# A nanobody against small ribosomal subunit protein bS6

The target was bS6 from Candidatus Saccharibacteria: MEYELTVLIHPDLESDLEKPLTKVRELIKSTGGTIKNEDVWGKKKLAYRIKKEDFAVYVCFEVELPADAPLKISNTLNITDEVLRYLLVKVDEKERKALAAAKKNAGEDSEEE

The starting nanobody, numbered sequentially like the target: EVQLVESGGGVVQPGGSLRLSCAASGSIFRIFDSAWYRQAPGKQRELVALIDAYGSTKSADSVKGRFTISRVNAKDTVYLQMNSLRPEDTALYYCYMEIIRSRRAYDYWGQGTLVTVSS

Computed backbone of the complex, before any changes:
């Protein structure tokens, strides 16, 4: 099953993102998941404070997960200090096809496998 | 692109109730966190209540026990149930959503809906 996982990383780690990202990558893999893409969106000012922080670094993972992985990932991220917030959303077949078609029509420079 | 449509504002007597709604519509998007803010004349905009993507909520002290934020993800809609309204609740109420679309996170604000509490 295909998912999008967006994580909000503590802004103090902006200069050393590899550390928190390695934790997230290992979590995904330990649950049987496969990382299809990892995209750092950058630092963004939050509309309200999260855990006393006014900023977060947004990182989005495109992943393939087995059925029991989403709950395990959520439970671990909830206790991961480096991650302020996360959003794990299933990508259904129609959405995936629509996004792929939109990328091809727009001529985006994406590597397809 | 995403549009927010607010509704439910109006004039009400002290002690009354109103329910605000804010619905998101558009292309493929994900609603992250949502909130209601308000701005009274001559004051700065303030957070009233927020709800995260998983249903956890927080409210300003001035409205605790009287206002309840909720969301219905199947409708992409966020609500603010306002009970026991007071004249000091008079303000322009703004819906806020953080929306993930097109590989970015965006802040979306509604146009505002006016709530007037007066006898």
């Amino acid at each position: 099953m295909e998912y999008e996982l967006t994580v909000l990383i503590h802004p103090d780690l902006e200069s050393d993102l590899e550390k928190p990202l390695t934790k997230v990558r290992e979590l995904i893999k330990s649950t049987g998941g496969t990382i299809k893409n990892e995209d750092v969106w950058g630092k963004k000012k939050l509309a309200y404070r999260i855990k006393k922080e006014d900023f977060a670094v947004y990182v989005c993972f495109e992943v393939e997960l087995p059925a029991d992985a989403p709950l395990k990932i959520s439970n671990t991220l909830n206790i991961t200090d480096e991650v302020l917030r996360y959003l794990l959303v299933k990508v259904d077949e129609k959405e995936r096809k629509a996004l792929a078609a939109a990328k091809k029509n727009a001529g985006e420079d994406s590597e397809e496998e | 692109e995403v549009q927010l449509v607010e509704s439910g504002g109006g004039v009400v007597q002290p002690g009354g109730s109103l329910r605000l709604s804010c619905a998101a519509s558009g292309s493929i998007f994900r609603i992250f966190d949502s909130a209601w803010y308000r701005q009274a004349p001559g004051k700065q905009r303030e957070l009233v209540a927020l709800i995260d993507a998983y249903g956890s909520t927080k409210s300003a002290d001035s409205v605790k026990g009287r206002f309840t934020i909720s969301r219905v993800n199947a409708k992409d809609t966020v609500y603010l149930q306002m009970n026991s309204l007071r004249p000091e609740d008079t303000a322009l109420y703004y819906c806020y959503m953080e929306i993930i679309r097109s590989r970015r996170a965006y802040d979306y604000w509604g146009q505002g809906t006016l709530v007037t509490v007066s006898s």

All structures and binding changes described here were computed, not observed.

## 1. Binder position 32

The phenylalanine 32 to leucine variant was predicted to bind better and became the working design. In CDR1, Phe32 had lain against the target's Leu8, Arg85, Tyr86 and Leu87. Leucine touched only Leu8 and Leu87, while the binder's Arg30 also reached Leu87. A smaller, flexible side chain may have fitted this hydrophobic patch more comfortably.

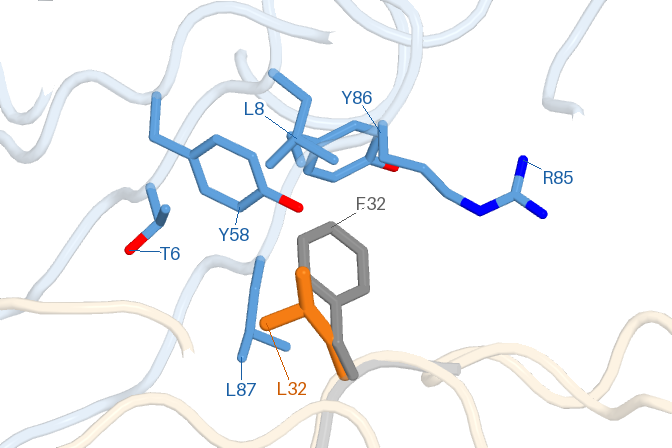
Phenylalanine 32 to leucine near the target's Leu8, Arg85, Tyr86 and Leu87, with the old side chain gray, the new one orange and target residues blue. Dashes in these pictures mark polar contacts in a single prediction; the text follows the consensus of the predictions, so the two can differ.

## 2. Binder position 98

Glutamate 98 to arginine gave a weaker predicted binder and was discarded. This CDR3 residue still hydrogen-bonded to the target's Tyr58, but its salt bridge to Lys44 disappeared, as did that of the binder's Asp107. The new positive charge also lay near the target's Arg85, suggesting that this basic surface preferred an acid.

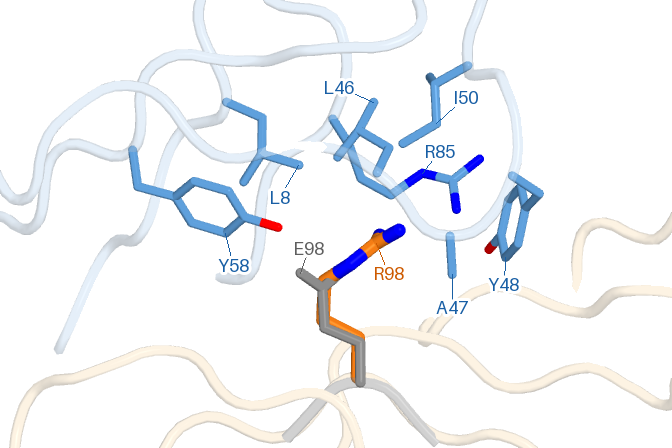
Glutamate 98 to arginine beside the target's Tyr48, Tyr58 and Arg85.

## 3. Binder positions 50, 98 and 103

Following leucine 50 to arginine, glutamate 98 to threonine and arginine 103 to tyrosine, predicted binding fell sharply, and the candidate was dropped. The original residues had engaged the target's Tyr48, Lys44 and Trp41, respectively, among others. No reliable complex emerged, so the damage could not be assigned to one mutation.

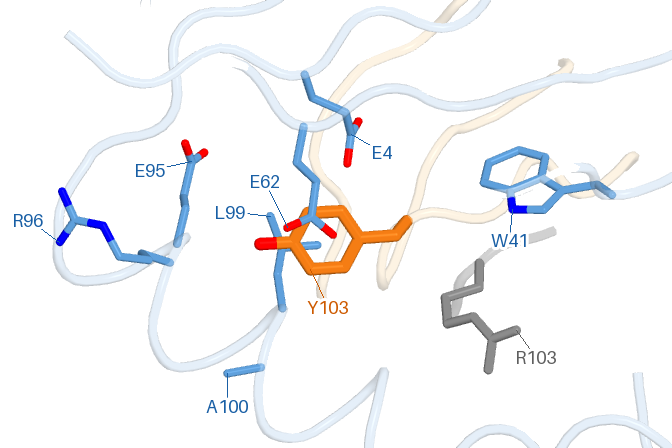
Arginine 103 to tyrosine near the target's Trp41 and Leu99, with the variant laid onto the earlier pose.

## 4. Binder positions 50 and 105

Expected binding after leucine 50 to histidine and alanine 105 to phenylalanine was greatly reduced, and neither was kept. The binder's placement was again uncertain. Ala105 had nestled against the target's Lys44 and Tyr58, where a ring may have lacked room, although a more polar residue beside the target's Tyr48 could also have been responsible.

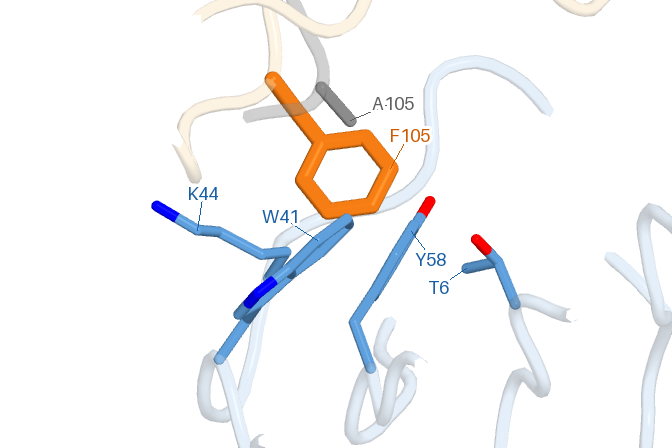
Alanine 105 to phenylalanine beside the target's Trp41, Lys44 and Tyr58.

## 5. Binder positions 33 and 57

The variant with aspartate 33 to valine and threonine 57 to isoleucine was predicted to bind better and became the working design. Asp33 had hydrogen-bonded to the target's Tyr48 and paired with Arg85; valine packed against both. The binder's Glu98 and Asp52 took over those respective polar roles, so the nonpolar contact perhaps came cheaply. Position 57 had no steady target contact before or after, though its contribution was not isolated.

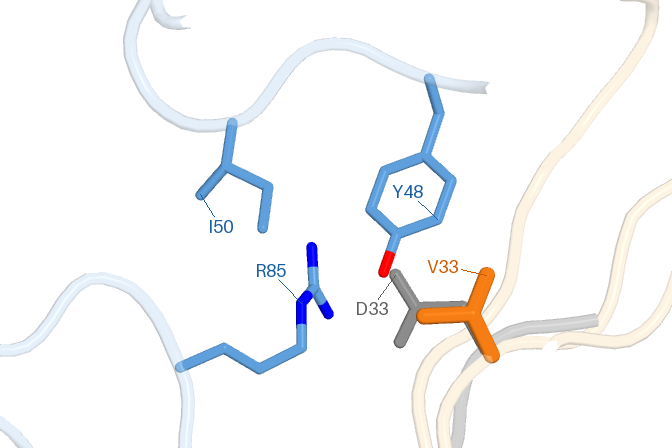
Aspartate 33 to valine beside the target's Tyr48, Ile50 and Arg85.

## 6. Binder position 29

Phenylalanine 29 to lysine made a poorer predicted binder and was set aside. Phe29 had lacked a steady partner, and lysine formed a salt bridge with the target's Glu4. However, the binder's Ile28 left the target's Glu95 and Ala98, and Leu32 left Leu8. The lost packing may have outweighed the new charge pair.

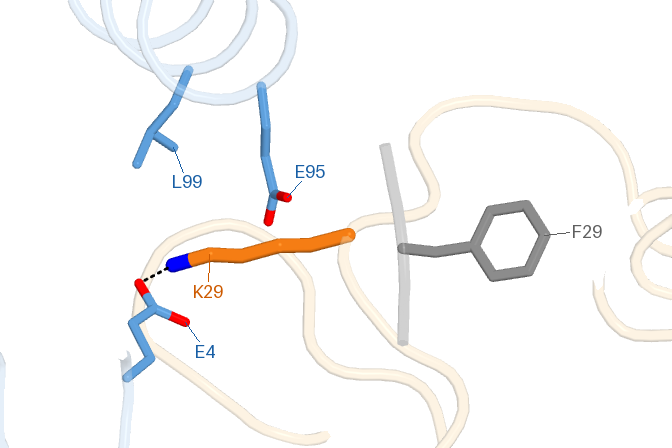
Phenylalanine 29 to lysine near the target's Glu4, Glu95 and Leu99.

## 7. Binder positions 50 and 54

Following leucine 50 to isoleucine and tyrosine 54 to arginine, modelled binding weakened, and the working design stood. Isoleucine preserved the contact with the target's Tyr48. In CDR2, Tyr54 had rested on the target's Tyr86 and Leu87 and hydrogen-bonded to the backbone of Leu88. Arginine kept only Tyr86 and bonded to Asn78 instead, plausibly a poor exchange.

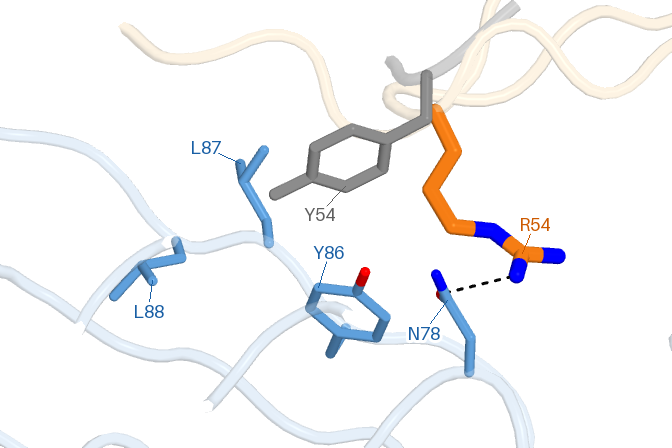
Tyrosine 54 to arginine among the target's Asn78, Tyr86, Leu87 and Leu88.

## 8. Binder position 54

Predicted binding after tyrosine 54 to phenylalanine was much weaker, and tyrosine stayed. The ring still lay along the target's strand from Tyr86 to Leu88, but without a hydroxyl it could not hydrogen-bond to the backbone. The binder's Leu32 and Val33 also lost packing, suggesting that this bond helped seat the neighbouring loop.

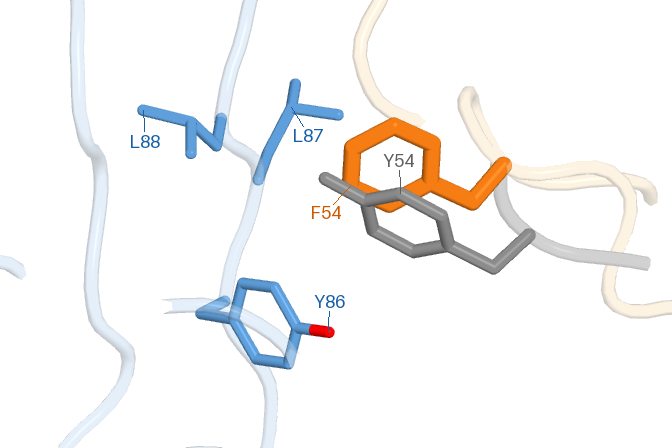
Tyrosine 54 to phenylalanine against the target's Tyr86, Leu87 and Leu88.

## 9. Binder positions 33, 54 and 100

The variant combining valine 33 to aspartate, tyrosine 54 to leucine and isoleucine 100 to alanine was expected to bind worse and was dropped. The binder shifted, and Asp33 recovered its polar contacts. Leu54 touched the target's Leu87 and Val89 without the backbone bond, while Ala100 kept the target's Trp41 but lost Thr6. Any of these changes could have contributed.

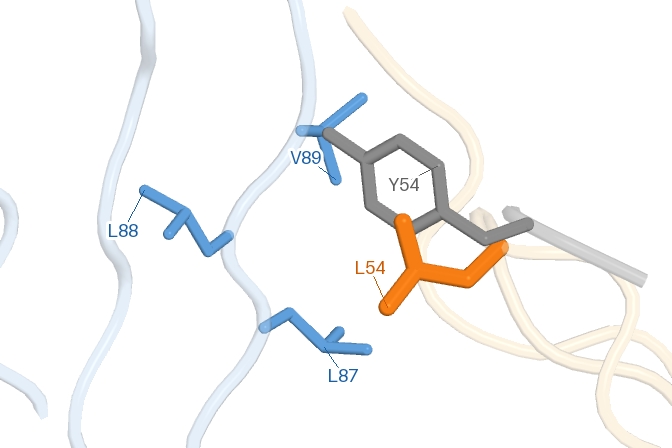
Tyrosine 54 to leucine near the target's Leu87, Leu88 and Val89, with the old binder laid onto the new pose.

## 10. Binder position 54

Tyrosine 54 to glycine yielded a weaker predicted binder and was not retained. Removing the side chain left this position without steady target contact. The contacts did not explain why phenylalanine had cost more.

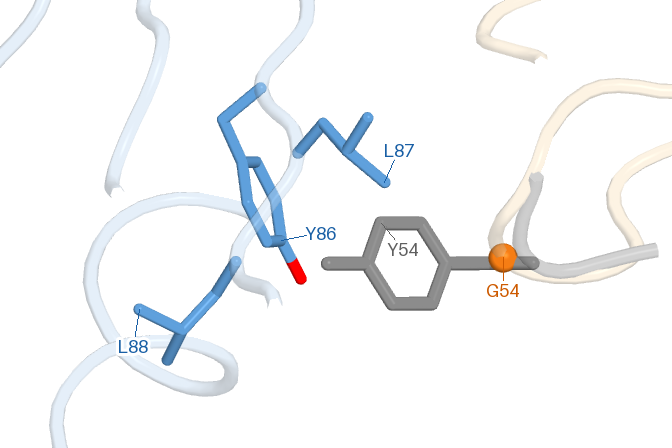
Tyrosine 54 to glycine beside the target's Tyr86, Leu87 and Leu88.

## 11. Binder positions 29, 50 and 101

Following phenylalanine 29 to lysine, leucine 50 to proline and arginine 101 to glycine, predicted binding strengthened, and all were carried into the working design. In a shifted pose, Lys29 paired with the target's Asp92. Pro50 maintained packing on the target's Tyr48, joined by the binder's framework Leu47. Gly101 grazed the target's Trp41, where arginine had made no steady contact. Since Lys29 alone had been unfavorable, the gain presumably depended on one or both companions.

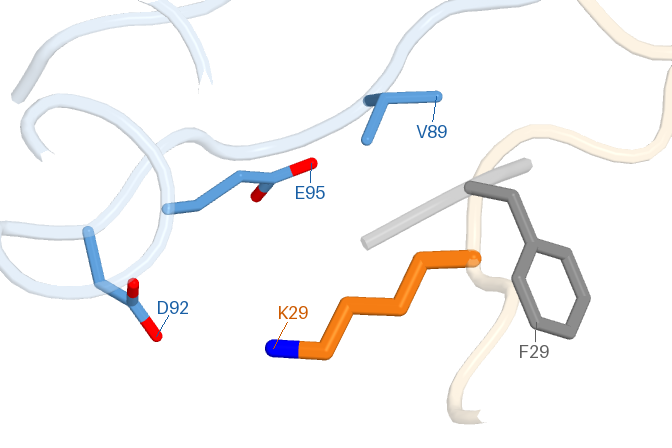
Phenylalanine 29 to lysine near the target's Asp92 and Glu95, with the old binder laid onto the new pose.

## 12. Binder position 103

Computed binding after arginine 103 to histidine was essentially unchanged, and arginine remained. The binder's backbone hydrogen bond to the target's Trp41 gave way to packing against the target's Lys103. Either these contacts were comparable or neither mattered much.

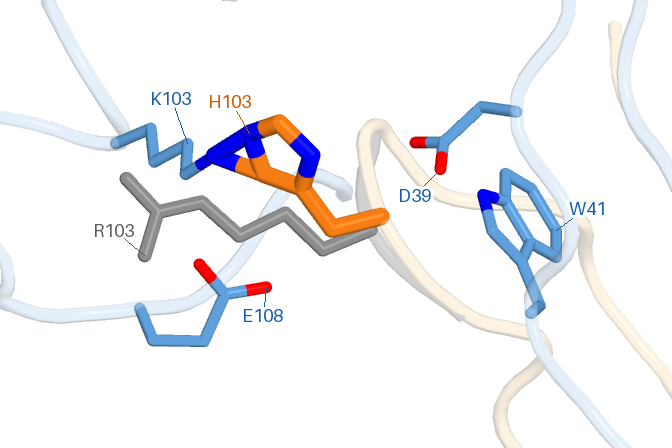
Arginine 103 to histidine near the target's Trp41 and Lys103.

## 13. Binder position 107

The aspartate 107 to tryptophan variant was predicted to bind worse and was rejected. The salt bridge to the target's Lys44 was replaced by contact with Glu112 and Glu113 in its tail. As the pose moved, the binder's Glu98 and Ala105 also lost Lys44. An acidic, probably mobile tail seemed a poor substitute.

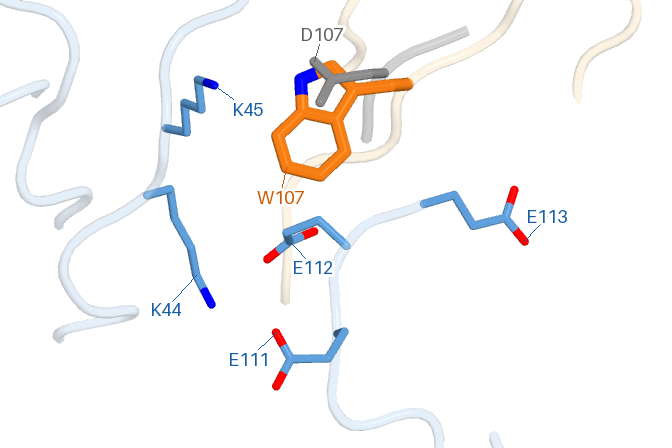
Aspartate 107 to tryptophan near the target's Lys44, Glu112 and Glu113.

## 14. Binder positions 54 and 104

Tyrosine 54 to valine with arginine 104 to aspartate gave a worse predicted binder, and both were discarded. Valine touched the target's Tyr86 but could not bond to Leu88, while position 104 remained peripheral. Salt bridges from the binder's Lys29, Arg30 and Glu98 were also lost, so the cost may have been distributed.

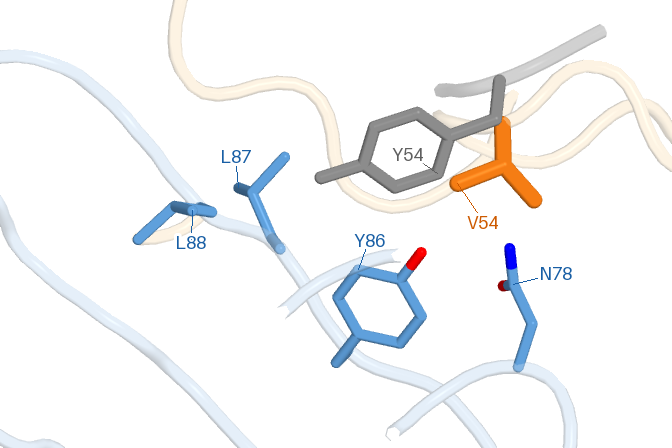
Tyrosine 54 to valine beside the target's Tyr86, Leu87 and Leu88.

## 15. Binder positions 30 and 108

Following arginine 30 to histidine and tyrosine 108 to histidine, expected binding was about as strong as before, and the working design stood. Arg30 had formed salt bridges with the target's Glu4 and Glu95; in a shifted pose, histidine hydrogen-bonded to Glu95 and touched Val89. The binder's Lys29 lost the target's Asp92, and position 108 still lacked a steady partner. These charge pairs appeared replaceable.

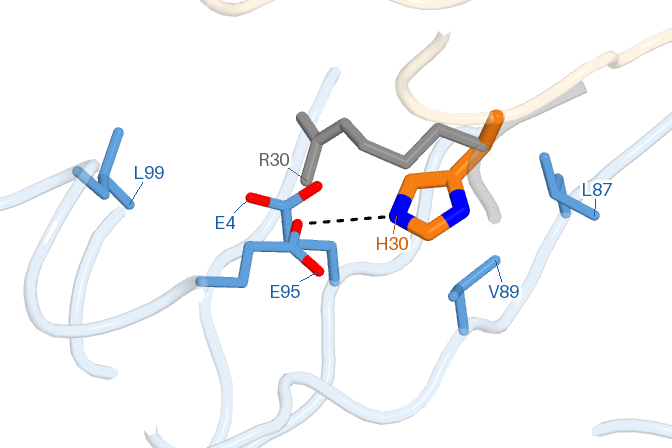
Arginine 30 to histidine near the target's Glu4, Val89 and Glu95.

## 16. Binder positions 101 and 107

Predicted binding after glycine 101 to tyrosine and aspartate 107 to tyrosine dropped steeply, and neither was adopted. Tyr101 reached the target's Leu99, but Tyr107 only brushed Lys44 and Glu113. The binder's Glu98 lost its salt bridge, and Ala105 left the target's Lys44 and Tyr58. Disruption around Lys44 was again a plausible cause.

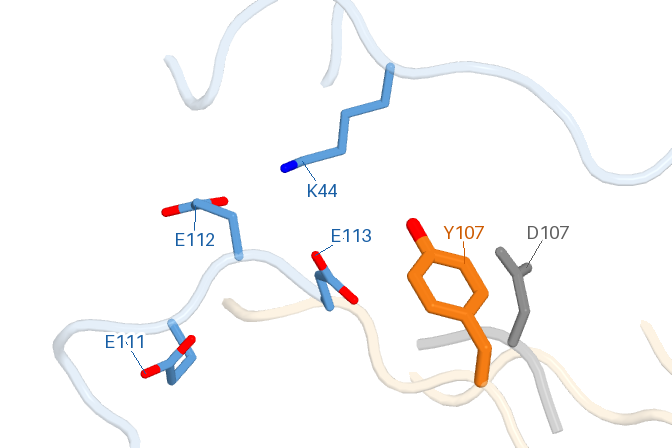
Aspartate 107 to tyrosine near the target's Lys44 and Glu113.

## 17. Binder positions 33 and 96

The variant with valine 33 to proline and tyrosine 96 to glutamate was predicted to bind far worse and was dropped. No dependable binding arrangement was found. Proline may have distorted CDR1 beside the target's Tyr48 and Arg85, or glutamate may have been ill suited to Tyr96's place against the target's Ala47.

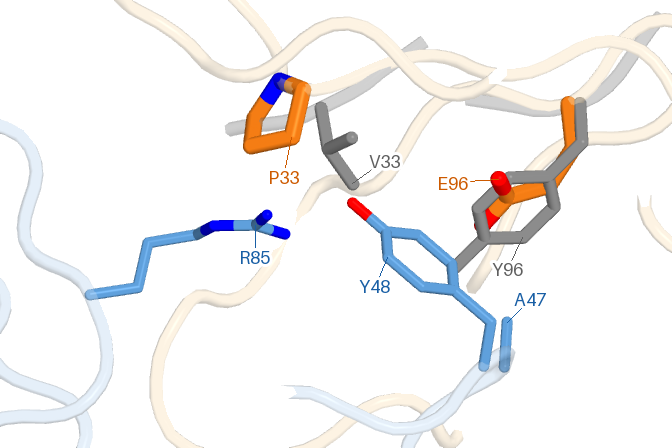
Valine 33 to proline and tyrosine 96 to glutamate near the target's Ala47, Tyr48 and Arg85, with the variant laid onto the earlier pose.

## What the predictions favored

Candidate 11 was the best design, with a confidently modelled interface and far better predicted binding than the start. It carried Lys29, Leu32, Val33, Pro50, Ile57 and Gly101.

Its sequence: EVQLVESGGGVVQPGGSLRLSCAASGSIKRILVSAWYRQAPGKQRELVAPIDAYGSIKSADSVKGRFTISRVNAKDTVYLQMNSLRPEDTALYYCYMEIIGSRRAYDYWGQGTLVTVSS

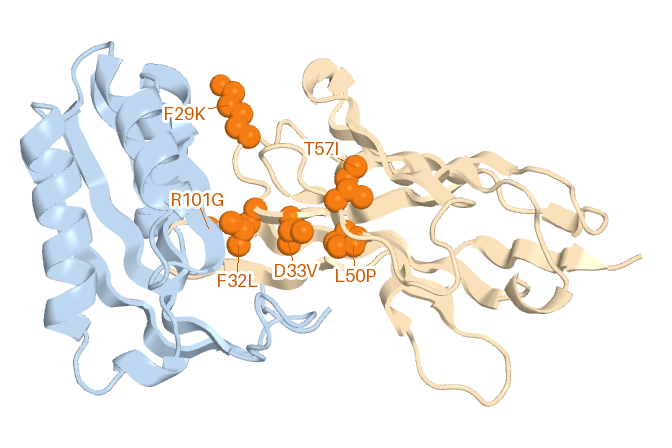
The final complex, with the target pale blue, the binder pale orange and side chains that differ from the start as orange spheres.

The predictions favored tyrosine at binder position 54, packing on the target's Tyr86 and hydrogen-bonding to the backbone of Leu88. They also favored acids at binder positions 98 and 107, facing the target's Lys44, with a small Ala105 alongside.

Compact nonpolar residues at binder positions 32, 33 and 50 suited the target's Leu8, Arg85 and Tyr48, although only Leu32 was favored in isolation. The binder's Tyr37 and Tyr96 held the target's Ala47, and Ile100 covered Trp41. Binder positions 30 and 103 tolerated histidine, while the value of Lys29 depended on context.

The predictions argued against replacing the binder's Tyr54, even with phenylalanine, reversing the charge at 98, or putting an aromatic ring at 107. New contacts generally did not compensate when those anchors were lost.